The target is an exonuclease from Enterobacterales, or possibly one domain of it, and the binder is a 76-residue helical miniprotein.

Target sequence: MIDLETMGKNPDAPIISIGAIFFDPQTGDMGPEFSKTIDLETAGGVIDRDTIKWWLKQSREAQSAIMTDEIPLDDALLQLREFIAENSGEFFVQVWGNGANFDNTILRRSYERQGIPCPWRYYNDRDVRTIVELGKAIDFDARTAIPFEGERHNALDDARYQAKYVSAIWQKLIPSQADF

Starting binder: QRRRISILFLLVSLLFAFRQAGLDDALEDYFDAIFGRDDRDPSREEAERILEAMYRRARGNPALVAEIERIRRALQ

The site is mostly helical, with hydrophobic target residues such as L40, I52, L56 and M67, the loop residue I47, and the charged E41, R49 and R60. Every structure and binding effect described here is computed, not measured. Each candidate alters the binder and is compared with the running best, initially the starting design.

The first candidate combines L8H, L15V, Q20S and F35G. Binder L8 rests on target I47, L15 on target L56, Q20 on target Q63, S64 and M67, and F35 on target I47, R49 and I52. The set is predicted to be severely damaging. No reliable pose emerges, perhaps because so much packing surface disappears at once.

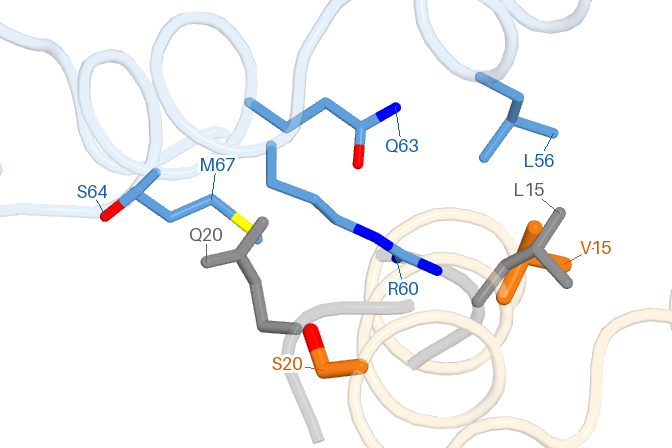
Q20S and L15V near target L56, R60 and Q63, with old side chains gray, new ones orange and target residues blue. The close-ups each come from a single predicted structure, whose polar contacts are dashed; the description keeps to bonds found in a majority of the models.

Next come F9D, R19M, Q20T and F31R. Binder F9 lies against target P14, L40, G44 and I47, R19 and Q20 hydrogen-bond to target R60, and F31 covers target R49, I52 and K53. This is predicted to be very harmful. The binder cannot be placed confidently; charges probably substitute poorly for the rings.

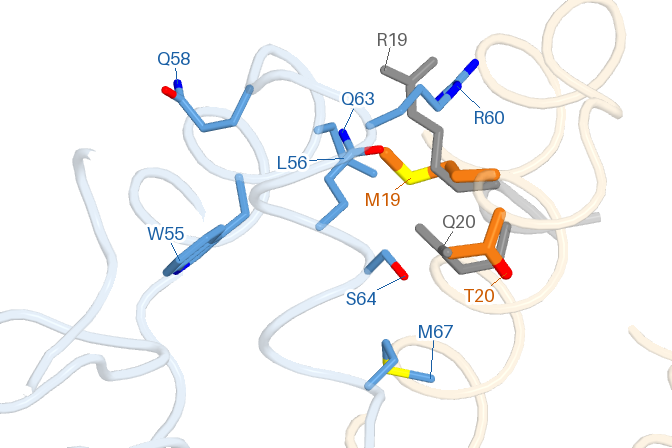
R19M and Q20T beside target Q58, R60 and Q63.

L8F, F9W, D24Y and F35N alter the binder residues surrounding target I47, along with D24, which forms a salt bridge to target R60. The candidate is far inferior by the score. Without a trustworthy pose, crowding at positions 8 and 9 is only one possible cause.

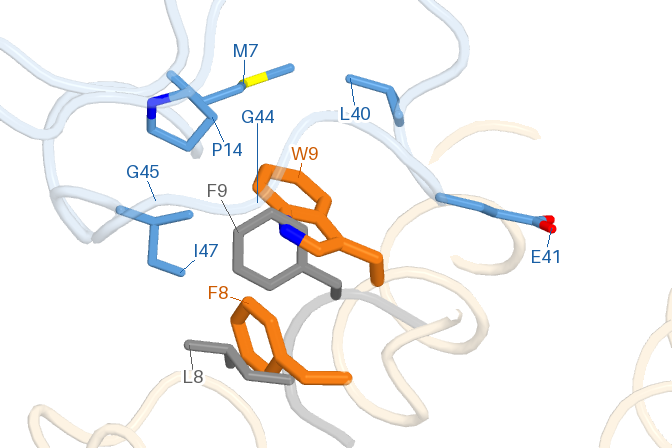
F9W and L8F near target P14, L40 and I47.

Another candidate carries I5F, F16L, R19N and F35W. Binder I5 grazes target E41, while F16 sits among target M7, I52, W55, L56, Q63 and M67. Together they are expected to reduce affinity. W35 preserves the old contacts and N19 hydrogen-bonds to target Q63, but L16 reaches only target M67, suggesting that leucine underfills this hollow.

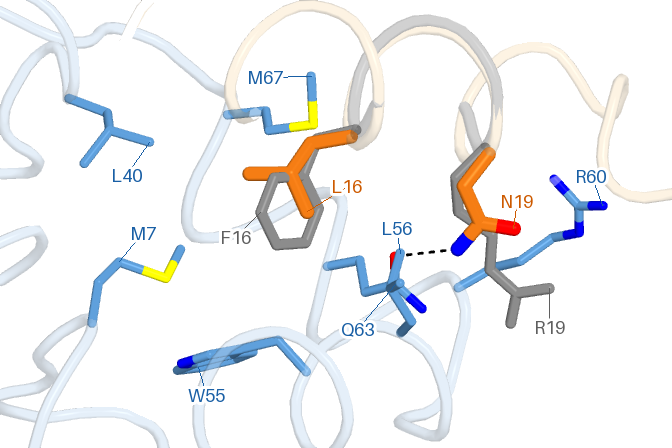
F16L and R19N among target W55, L56, Q63 and M67.

Q20N shortens a binder side chain that hydrogen-bonds to the target's R60 backbone and lies along its Q63, S64 and M67. The change is predicted to be neutral and is not kept. N20 retains only the M67 contact, but binder R19 gains a hydrogen bond to Q63 and escapes R60's charge, which may compensate.

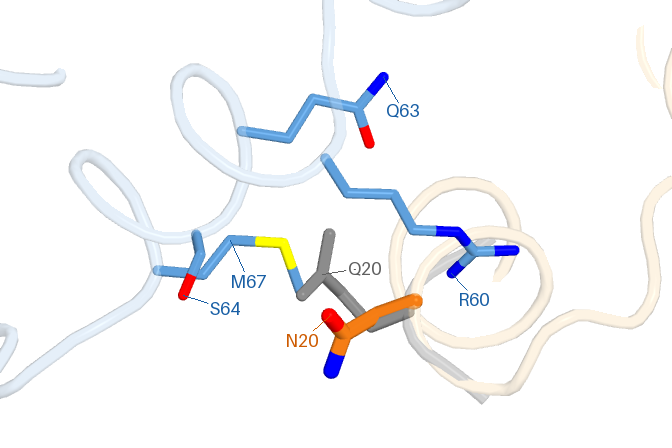
Q20N beside target R60, Q63, S64 and M67.

R19S replaces a binder arginine that hydrogen-bonds to the target's Q58 backbone and R60, with its charge close to R60's. It is predicted to be beneficial and becomes the running best. S19 hydrogen-bonds to target Q63. Removing repulsion plausibly helps, although similar relief brings no net gain with Q20N, where packing is also lost.

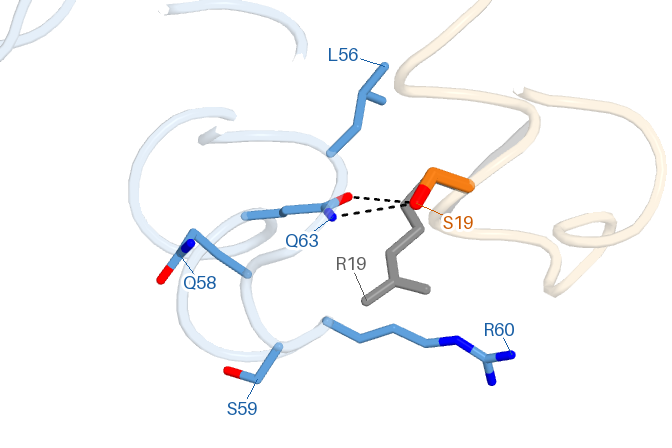
R19S near target Q58, R60 and Q63.

On this background come F9Y, F16M, Q20N and R70N, affecting two packed binder rings, the glutamine beside target R60 and a salt bridge to target E41. The combination is predicted to be deleterious. Y9 and N20 add hydrogen bonds, but M16 misses target M7, I52 and M67, and the salt bridges to target E41 and R60 vanish. Those losses may outweigh the gains.

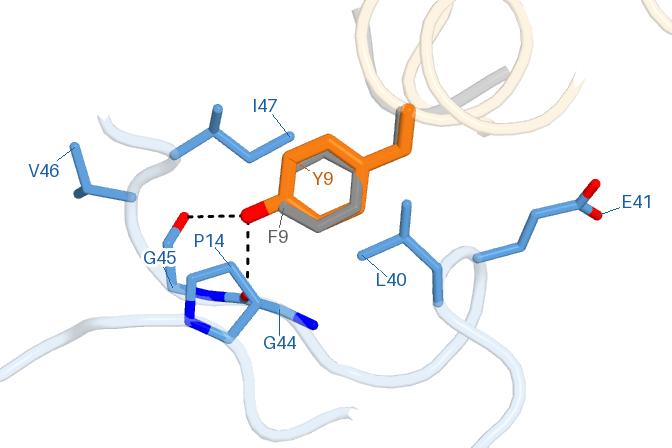
F9Y against target P14, L40, G44 and G45.

D24N removes the binder charge paired with target R60. It is predicted to be harmless, and the running best stands. N24 makes no lasting contact, so this salt bridge appears dispensable, as solvent-exposed ones often are.

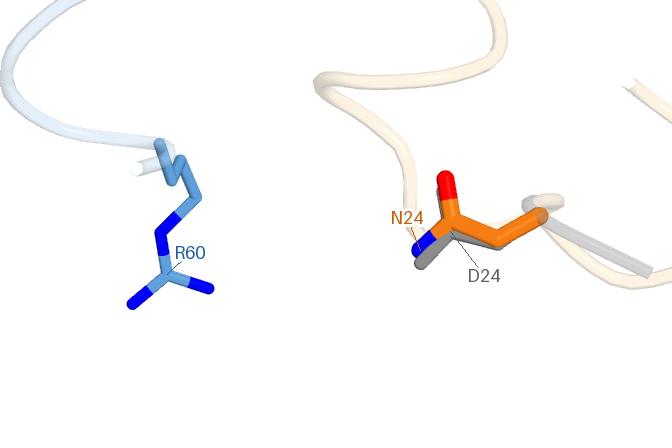
D24N and target R60.

R2F, S13D, F16V and F31W follow. Binder R2 has no steady partner, S13 hydrogen-bonds to target E41, and F16 and F31 both touch target I52. The set is expected to reduce affinity sharply. No dependable pose results; an acid facing E41 and a much smaller residue 16 are both suspects.

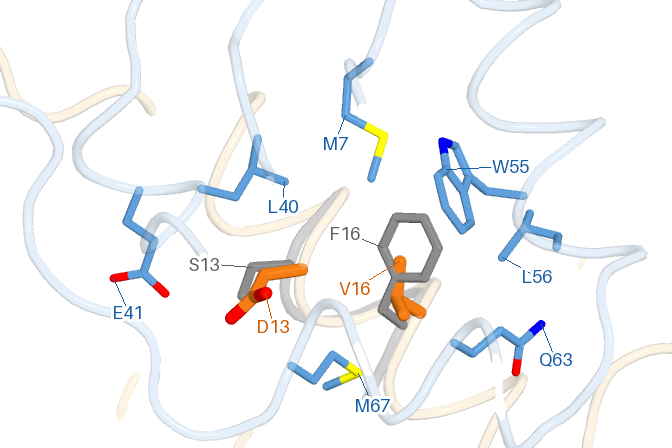
F16V and S13D near target E41, W55 and M67.

The next candidate has I5R, F9H, S13V and D39N. Binder I5 and S13 meet target E41, F9 lies by the target's G44 loop, and D39 pairs with target R49. It is superior by the score, and all four changes carry forward. H9 packs on target L40, G44 and I47 and hydrogen-bonds to the G44 backbone, while V13 packs on target L40 and E41. R5 hardly engages and N39 loses its partner. A snugger fit around L40 is plausible, but no change is tested alone.

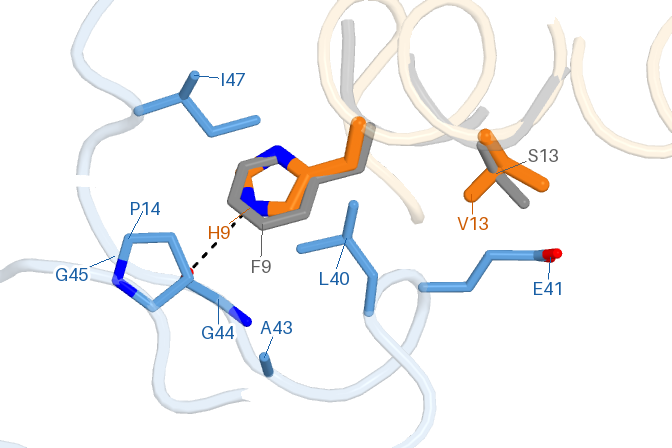
F9H and S13V beside target L40, E41, G44 and I47.

F35S removes the binder ring spanning target I47, R49 and I52. This is predicted to be harmful. S35 hydrogen-bonds to R49 but reaches neither isoleucine, and binder V12 also loses I47. A polar bond seems a poor exchange for hydrophobic cover here.

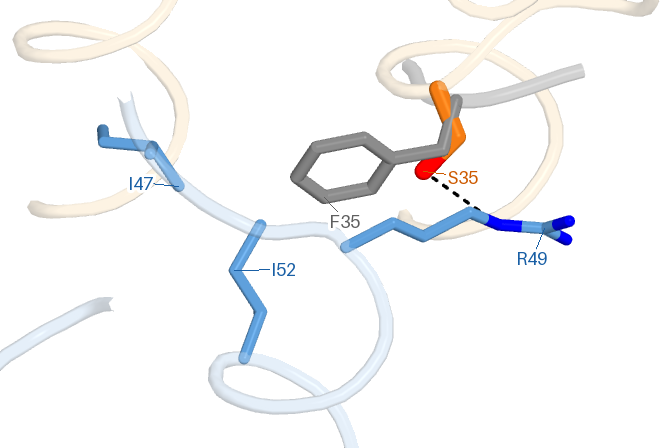
F35S with target I47, R49 and I52.

L10I, F16W, F31H and F35E alter a binder leucine touching target E41 and the phenylalanines by target W55, K53 and I47. The candidate is predicted to be strongly deleterious. Its pose is unreliable, possibly because a larger ring crowds position 16 while polar groups replace hydrophobic ones.

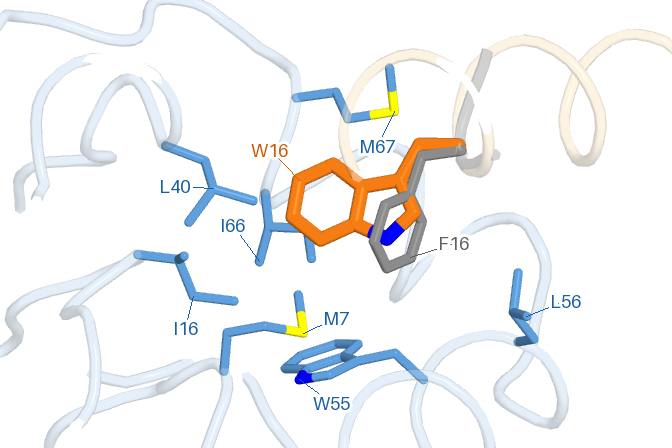
F16W among target M7, W55, L56 and M67.

In V12F, F31I, F35M and R70D, the first three positions converge on target I52, and binder R70 pairs with target E41. The result is far inferior by the score. F12 loses target L40, I31 shifts to target K53 and L56, M35 holds only target R49, and D70 has no steady contact. The hydrophobic cluster apparently depends on shape as well as greasiness.

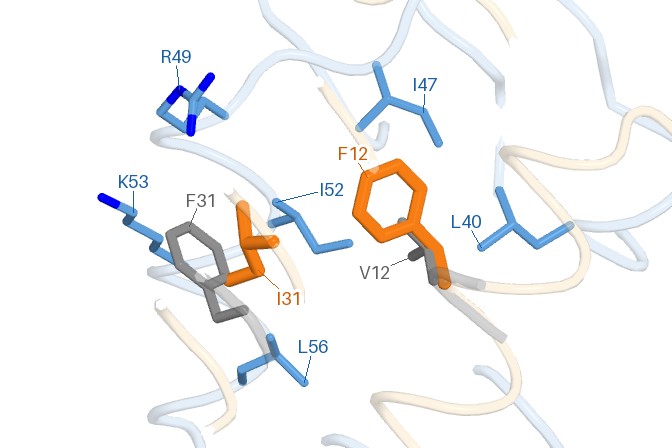
F31I and V12F around target I47, I52 and L56.

D38G affects a binder loop residue with no lasting target contact. It is predicted to be tolerated but is not adopted. G38 likewise stays clear, and new hydrogen bonds from binder N39 to target D48 and R49 bring no evident benefit.

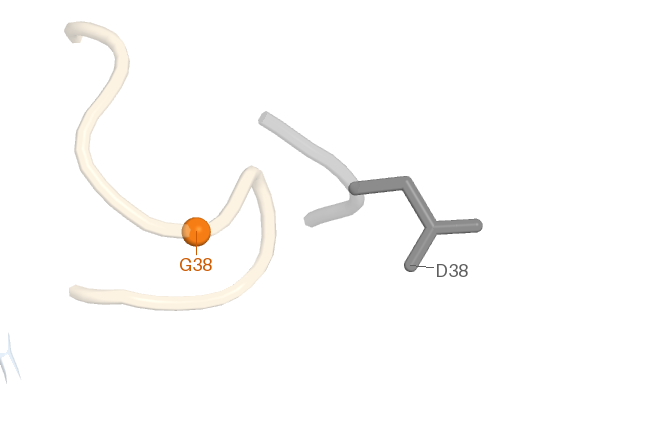
D38G, with the old binder laid onto the new pose and no target residue close enough to draw.

V13R, G22I, F31R and R70N come together. Binder V13 touches target L40 and E41, G22 brushes target R60, F31 lies on target R49, I52 and K53, and R70 pairs with target E41. They are predicted to be highly damaging. No convincing pose forms; an arginine between R49 and K53 could be repelled.

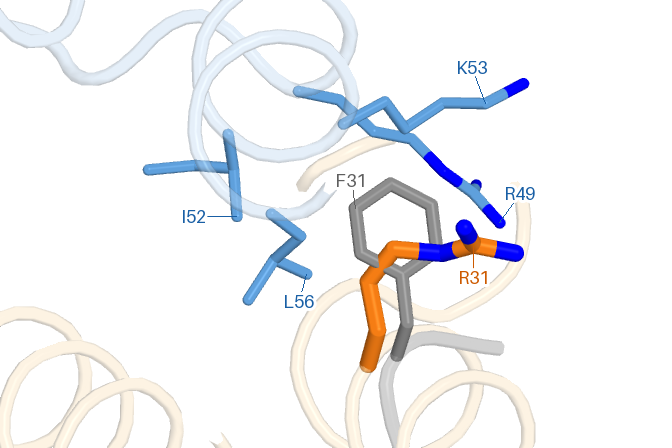
F31R near target R49, I52 and K53.

R5D, V13A, L15F and Q20D alter binder residues lying, respectively, by target E41, L40, L56 and S64. A large reduction in affinity is expected. D20 forms a salt bridge with target R60 and F15 still touches L56, but A13 makes only glancing contact. The pose shifts and binder V12 and F35 leave target I47, which may account for the decline.

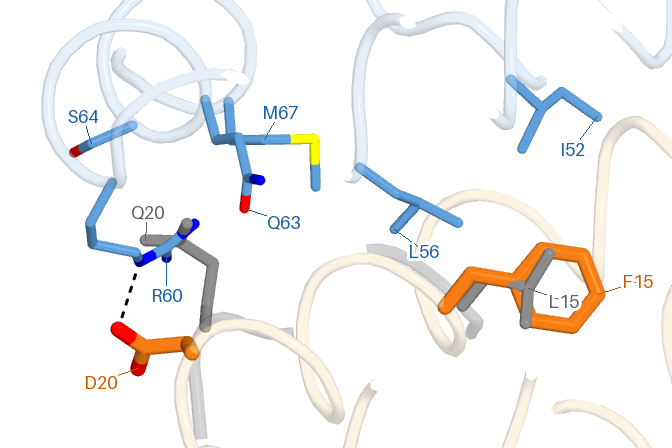
Q20D and L15F near target L56, R60 and Q63.

L8Q puts an amide in place of the binder leucine resting on target I47. It is predicted to be damaging. Q8 scarcely reaches I47, and new polar contacts from binder D32 and N39 do not compensate. I47 probably prefers a nonpolar neighbor.

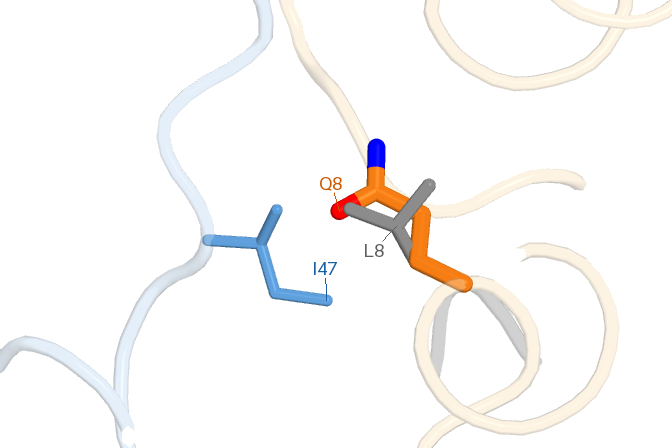
L8Q beside target I47.

Q1M alters the binder's first residue, which just brushes target D74. The change is predicted to be neutral and is left out. M1 has no steady contact, consistent with a terminus that contributes little.

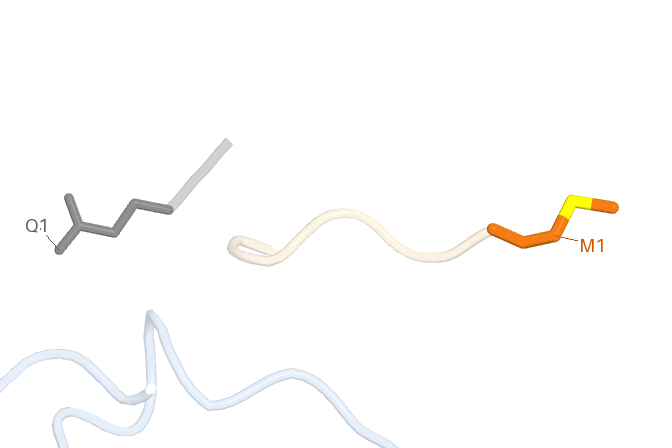
Q1M, with the old binder laid onto the new pose and no target residue near enough to show.

The overall best carries I5R, F9H, S13V, R19S and D39N. It is far superior to the start by the score, and its interface is confidently predicted.

Final binder: QRRRRSILHLLVVLLFAFSQAGLDDALEDYFDAIFGRDNRDPSREEAERILEAMYRRARGNPALVAEIERIRRALQ

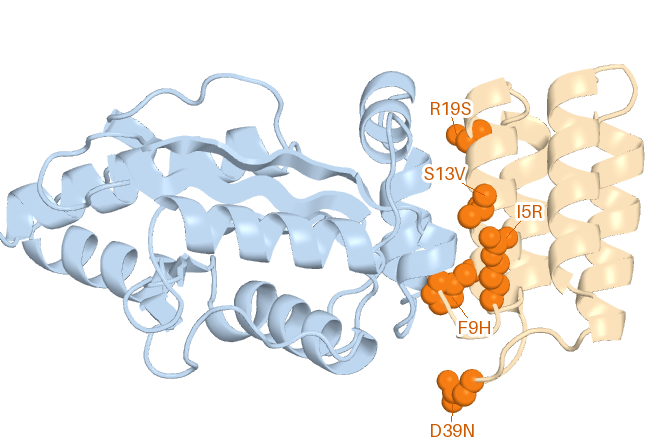
The final complex, with the target pale blue, the binder pale orange and side chains differing from the start as orange spheres.

The predictions favor well-fitted hydrophobic cover over target L40, I47 and I52. Binder L8 and F35 have the clearest support, since a polar replacement of either alone is predicted to be harmful. V12 and F31 complete that cluster, while F16 fills the hollow by target W55, L56 and M67, with L15 alongside. These four are worth keeping, though they are only ever changed in combination.

At the margins, the predictions favor a small, uncharged hydrogen-bonding residue at binder position 19, near target R60 and Q63. Histidine at 9 and valine at 13 suit the region around target L40, with the credit shared among their companion changes. Binder positions 1, 24 and 38 accept the single substitutions tried, as does 20, whereas R70's salt bridge is never tested alone. The things to avoid are positive charge beside the target's arginines, drastic changes in size within the hydrophobic cluster, and giving up packing for an extra hydrogen bond or salt bridge.